# Substitutions in a minibinder for a molybdate-binding domain protein

A lone tryptophan marks the site, on a short helix beside a patch of strands and loops. It belongs to our target, a DNA-binding/molybdate-binding domain-containing protein, of which this sequence may be one domain.

Target: MKVSARNQLVGKVVDIIEGAVNNEVILSLAHGEKLATIITKESCDTLHIKKDGEAIAIIKAPWVVLALPDCGLNFSARNQFTGKVTHLSQGAVNSTVHLETTKGLELTAVITNESLQEMQLAKGSEVLALVKASSVIVATRK

Starting minibinder, 79 residues: GFGGITRADLRELSLEELYELAEDFGLPEADYREYYPDYTDAEMKEEIVEEIMDQLEAFPDDEKNIAAAREALRRHRAQ

Predicted structure:
Amino acid sequence: MKVSARNQLVGKVVDIIEGAVNNEVILSLAHGEKLATIITKESCDTLHIKKDGEAIAIIKAPWVVLALPDCGLNFSARNQFTGKVTHLSQGAVNSTVHLETTKGLELTAVITNESLQEMQLAKGSEVLALVKASSVIVATRK
Amino acid sequence: GFGGITRADLRELSLEELYELAEDFGLPEADYREYYPDYTDAEMKEEIVEEIMDQLEAFPDDEKNIAAAREALRRHRAQ
């Protein structure tokens, strides 16, 4: 599949909550993880988003925010996954962080090396992965 | 702007130079081959250009990101 994103997550639409301008579309992903997305009503119509239908959640790795679970903050991001770092690919300026949520969903984040050092992340570190519902691109098969 | 670096700037780089820049950004060549096994060289170049631009946009205040891209362009243009 030719999509410029490190997270391409196949899911099933389990709920659609209509708003005035946008709809909230809830996906059930691998291992029973739930993902909230926010897309326009027009996009829902164009994509033919329906309950029980298949949808693909596309999330670019830099838009997955990592936090320490005990950092003392509450976040507005609708999607918050507790997990552990499984692999790190450290470059000269940025690092790719692979993580697995407590339910087993795999996610990939990209962070600056400054953040990696400040958070002291390593394989096995517990992390909170944050994804804004409006940052998820939703796609369907043609 | 994105630190003064455009997609057109990055498209000047060869695929090999783009792989090297991506390595600086923590994006190893092996990962690209794993994620996009069916991409042609041209498609792969565009993918790497887009990922570099995404990171420059995501971390606009990180001067190391901008410096790495500028150095790759400087070396290419000096050839």

Every structure and binding effect here is computed, not measured. Each trial modifies the parent, meaning the best design so far. Residues belong to the binder unless marked as the target's.

## Trial 1: D24Q and Y35Q

D24 makes backbone hydrogen bonds with target A92, V93 and N94, while Y35 rests on target R6.

Q: Is this variant going to bind worse?

A: Yes, far worse in the prediction, with no reliable placement on the target. Either substitution could be responsible, and the parent stays.

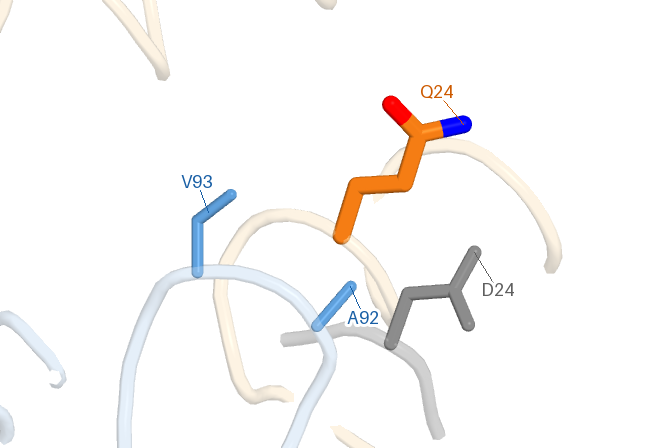
D24Q beside target A92 and V93, with the old side chain gray, the new one orange and target residues blue. The close-ups each come from a single predicted structure, whose polar contacts are dashed; the text counts only contacts that most of the models share.

## Trial 2: D62N

Loop residue D62 grazes target T112.

Q: Before we order D62N, does it hurt binding?

A: No, it is predicted to help, and joins the parent. N62 lightly contacts target T112 and E114, while E50 now meets target S4. Removing a negative charge near that target glutamate probably eases repulsion.

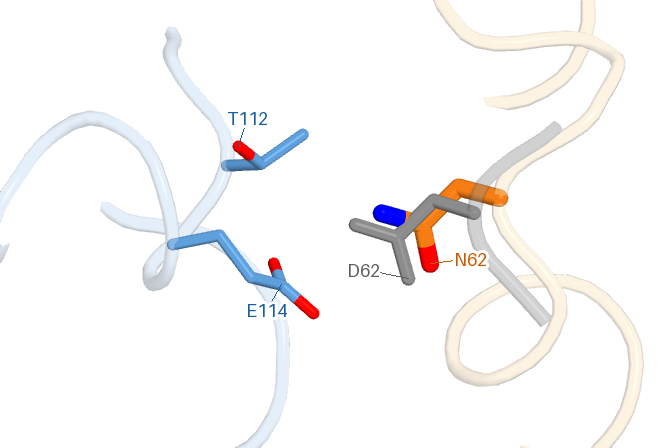
D62N near target T112 and E114.

## Trial 3: A58L

A58, on helix 4, nestles against target P62 and W63.

Q: Should A58L go into affinity maturation?

A: No, it severely undermines predicted binding. No convincing complex emerges, suggesting that leucine is too large for this spot.

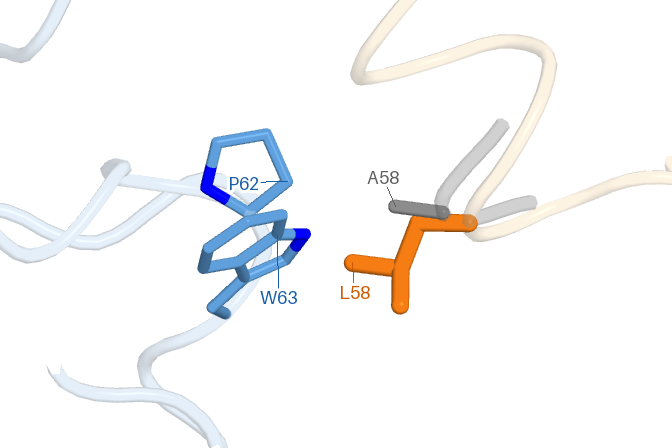
A58L beside target P62 and W63.

## Trial 4: A58W and F59T

Next to A58's contact with target P62 and W63, F59 lies across target P62, V110, I111 and T112.

Q: Tighter, looser or the same?

A: Much looser, as computed, with no dependable pose. Tryptophan may crowd the site, and threonine would cover less of the largely nonpolar patch.

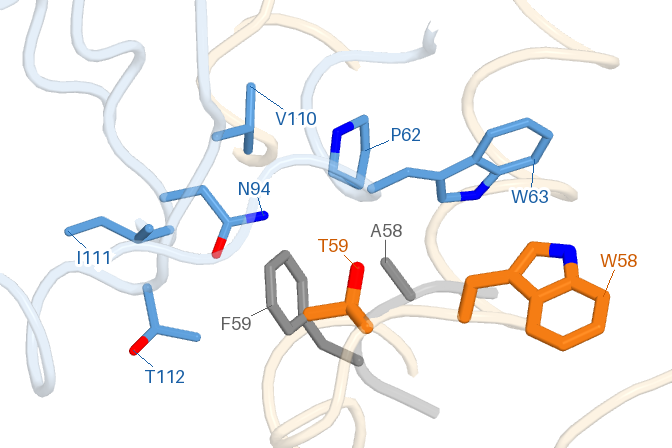
A58W and F59T with target P62, W63, N94, V110, I111 and T112.

## Trial 5: E50R and A58V

E50 leans on target S4, and A58 on target P62 and W63.

Q: Will this pair bind worse?

A: Yes, predicted binding falls sharply and the placement becomes uncertain. E50R may contribute, but every larger residue tried at 58 accompanies a failure, suggesting little spare room.

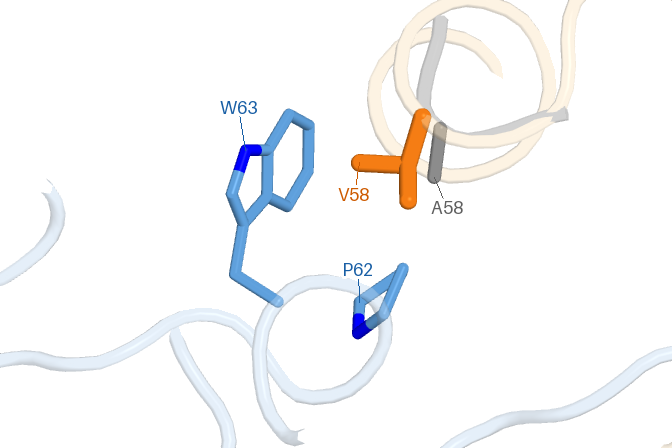
A58V laid onto the parent's pose, near target P62 and W63.

## Trial 6: Y39E and N65Q

Y39 rests against target K2, and N65, on helix 5, hydrogen-bonds to target N94.

Q: Do these substitutions hurt binding?

A: No, they help in the prediction, and both carry forward. E39 only brushes target K2. Q65 keeps the hydrogen bond and adds packing against target V93, plausibly through its longer reach. Elsewhere, Y36 bonds to target V3's backbone and N62 to target N94, while E50 leaves target S4. The credit cannot be divided.

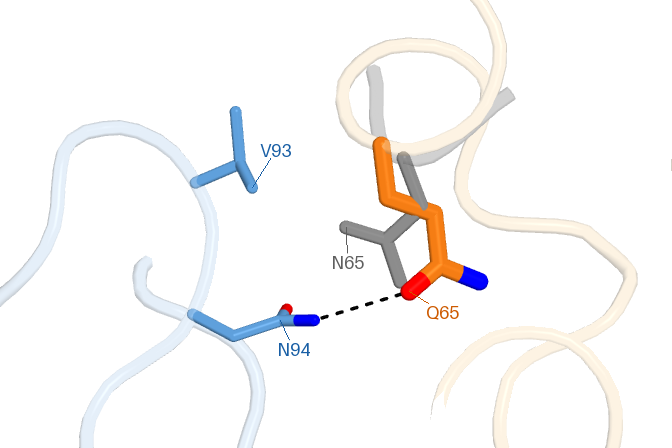
N65Q beside target V93 and N94.

## Trial 7: N62L and Q65Y

Both original amides hydrogen-bond to target N94. N62 also contacts target T112, and Q65 target V93.

Q: Should this pair advance?

A: No, modelled binding is far weaker, without a trustworthy pose. Losing both amides probably disrupts the hydrogen bonding around target N94.

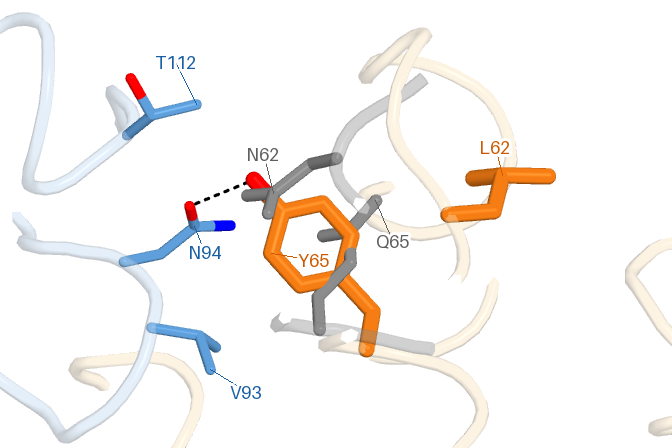
N62L and Q65Y with target V93, N94 and T112.

## Trial 8: E47R and A68V

E47 skims target K2, V3 and S4, while A68 hardly reaches target V93.

Q: What is the verdict: tighter, looser or unchanged?

A: Tighter, by prediction, making this the parent. R47 hydrogen-bonds to target V3's backbone and lies against target S4, while V68 packs against target V93. Either larger side chain may fill a gap, outweighing losses that include Y36's hydrogen bond and D31's salt bridge to target R6.

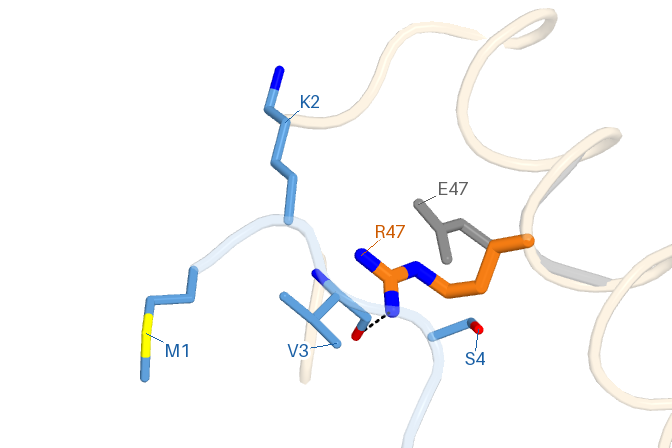
E47R alongside target M1, K2, V3 and S4.

## Trial 9: L27M and Y35W

L27 lightly touches target R6 and T96, and Y35 target R6 and H98.

Q: Is binding going to get worse?

A: Yes, much worse, as modelled. M27 settles against target R6, but W35 finds no lasting partner. These contacts do not explain so large a drop.

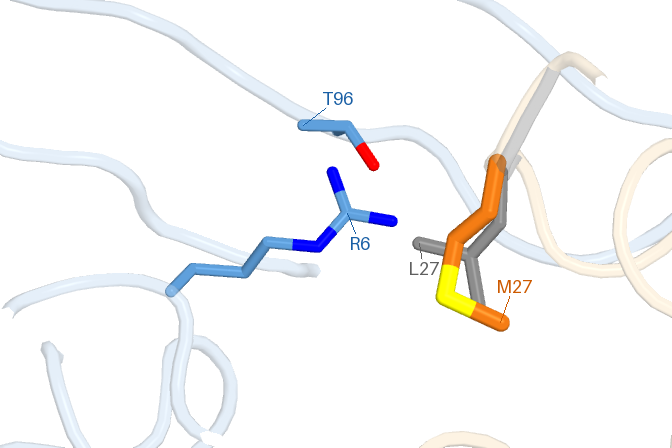
L27M near target R6 and T96.

## Trial 10: A8D and E57F

A8, on helix 1, has no consistent target contact. E57 rests on target W63.

Q: Would ordering this pair cost us binding?

A: No, the prediction is essentially neutral, and the parent stays. D8 remains off the interface and F57 still meets target W63, so an aromatic ring brings no evident advantage.

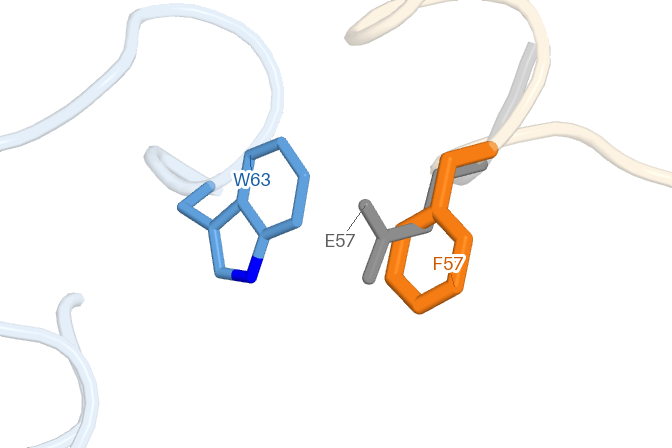
E57F beside target W63.

## Trial 11: E43L and D54A

On helix 4, E43 and D54 form salt bridges with target K2 and K60, respectively.

Q: Do these belong in the maturation round?

A: No, they weaken predicted binding. Both bridges vanish, a likely cause, since uncharged side chains cannot balance the target's lysines.

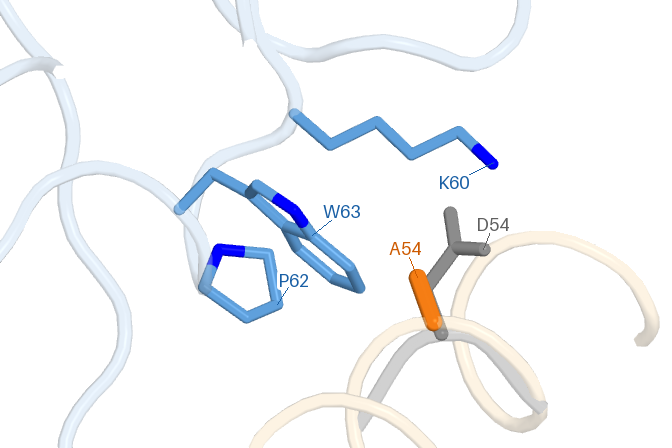
D54A near target K60, P62 and W63.

## Trial 12: D54E and K64Y

D54 pairs with target K60, while K64 lies against target V93.

Q: Tighter, looser or the same?

A: Far looser in the prediction, with no credible docking. Glutamate preserves the charge, so its extra length or the tyrosine's bulk may be the problem.

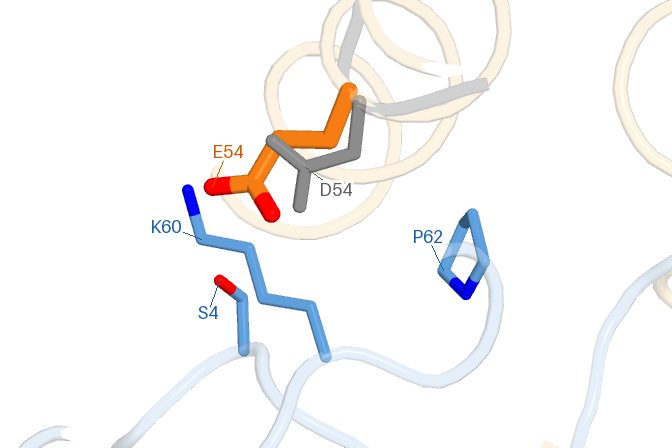
D54E laid onto the parent's pose, with target S4, K60 and P62.

## Trial 13: E43A and E51D

E43 bridges to target K2, and E51 to target R6.

Q: Will this variant bind worse?

A: Yes, computed binding declines. A43 loses contact, and D51 sits against target A5 instead. Aspartate seems too short to hold the arginine, though either lost bridge could matter.

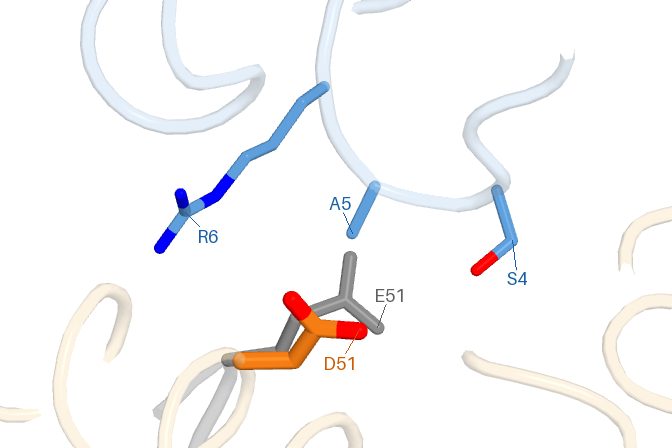
E51D beside target S4, A5 and R6.

## Trial 14: P28A and F59M

P28 contacts target S89, while F59 covers target P62, N94, V110, I111 and T112.

Q: Does this combination hurt?

A: Yes, predicted binding suffers greatly. A28 scarcely reaches target S89, M59 loses target P62, and N62's bond to target N94 disappears. Proline's rigidity, phenylalanine's broad face or both may be needed.

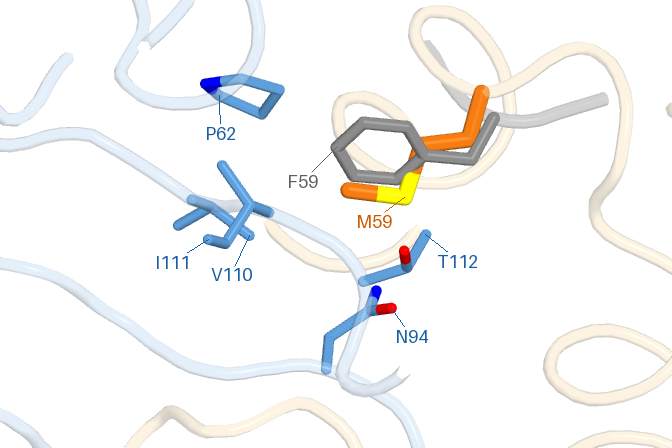
F59M among target P62, N94, V110, I111 and T112.

## Trial 15: L27A and R47E

L27 brushes target R6 and T96. R47 engages target V3's backbone and S4.

Q: Should we take these forward?

A: No, expected binding drops steeply. A27 only grazes target T96, and E47 holds no stable contact. Unlike arginine, glutamate cannot donate a hydrogen bond to a backbone carbonyl, which may explain part of the loss.

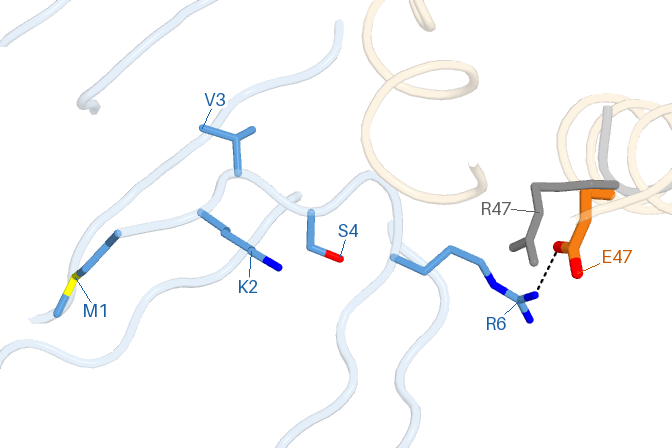
R47E with target M1, K2, V3, S4 and R6.

## Trial 16: Y35R

Y35, on helix 3, sits at the fringe of target R6 and H98.

Q: What is the verdict on binding?

A: About the same, as predicted, so the parent stays. R35 hydrogen-bonds to target R6's backbone but brings two positive charges together, and the effects may cancel.

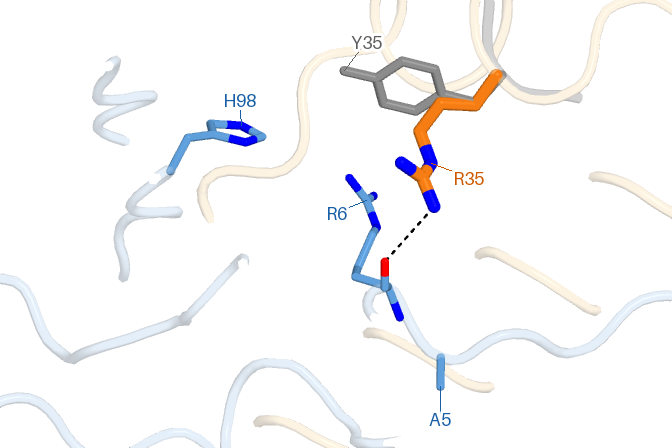
Y35R near target A5, R6 and H98.

## Trial 17: F25R and R47A

F25 presses against target V93, while R47 holds target V3 and S4.

Q: Is this pair going to bind worse?

A: Yes, far worse in the model. R25 merely skims the region around target V93, and A47 loses the backbone hydrogen bond. Charge probably suits the valine poorly, but both substitutions may contribute.

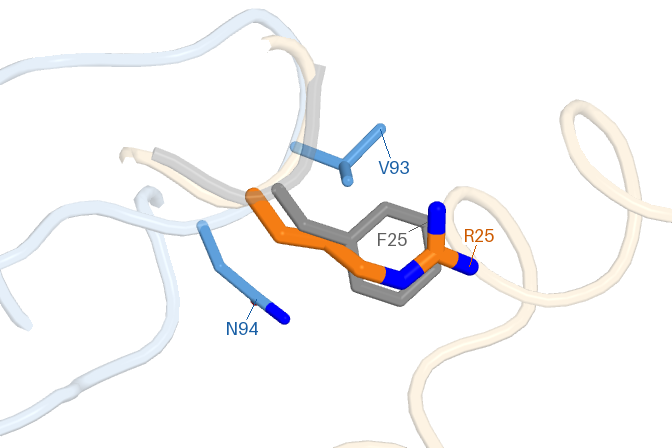
F25R beside target V93 and N94.

## Trial 18: Q55V and N62H

Q55 and N62 both hydrogen-bond to target N94, and Q55 also touches target V110.

Q: Before this goes on the order sheet, does it hurt?

A: Yes, predicted binding suffers. H62 bonds to target N94 and E114, and V55 packs against target P62 and V110. Losing Q55's hydrogen bond, along with some packing by E57, F59 and Q65, may outweigh the gains.

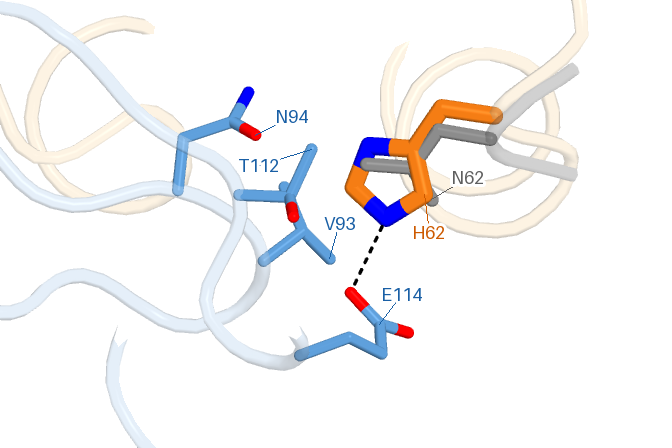
N62H with target V93, N94, T112 and E114.

## The design with Y39E, E47R, D62N, N65Q and A68V

The trial 8 design is the best overall, with a confidently modelled interface and far better predicted binding than the start.

Final sequence: GFGGITRADLRELSLEELYELAEDFGLPEADYREYYPDETDAEMKERIVEEIMDQLEAFPDNEKQIAVAREALRRHRAQ

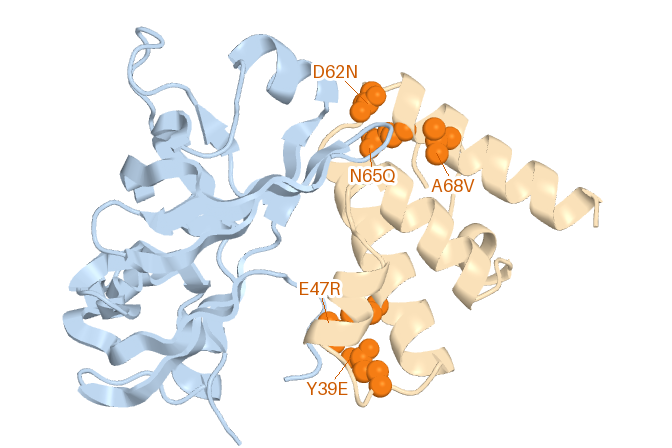
The final complex, with the target pale blue, the binder pale orange and changed side chains as orange spheres.

## What this target wants

Around target A92, V93 and N94, the predictions favor backbone pairing through D24 and G26, neutral amides at 55, 62 and 65 for hydrogen bonds to the asparagine, and nonpolar F25 and V68 against the valine. Beside target P62, they favor a small A58 followed by an aromatic F59.

Along helix 4, the preferred designs match E43, E51 and D54 to target K2, R6 and K60, with R47 reaching the target's backbone.

The predictions argue against bulk at 58, negative charge at 62 and removing salt bridges, and they suggest caution in swapping one acid for another. Only the first two rest on single substitutions, while the other preferences are inferred from paired changes and modelled contacts.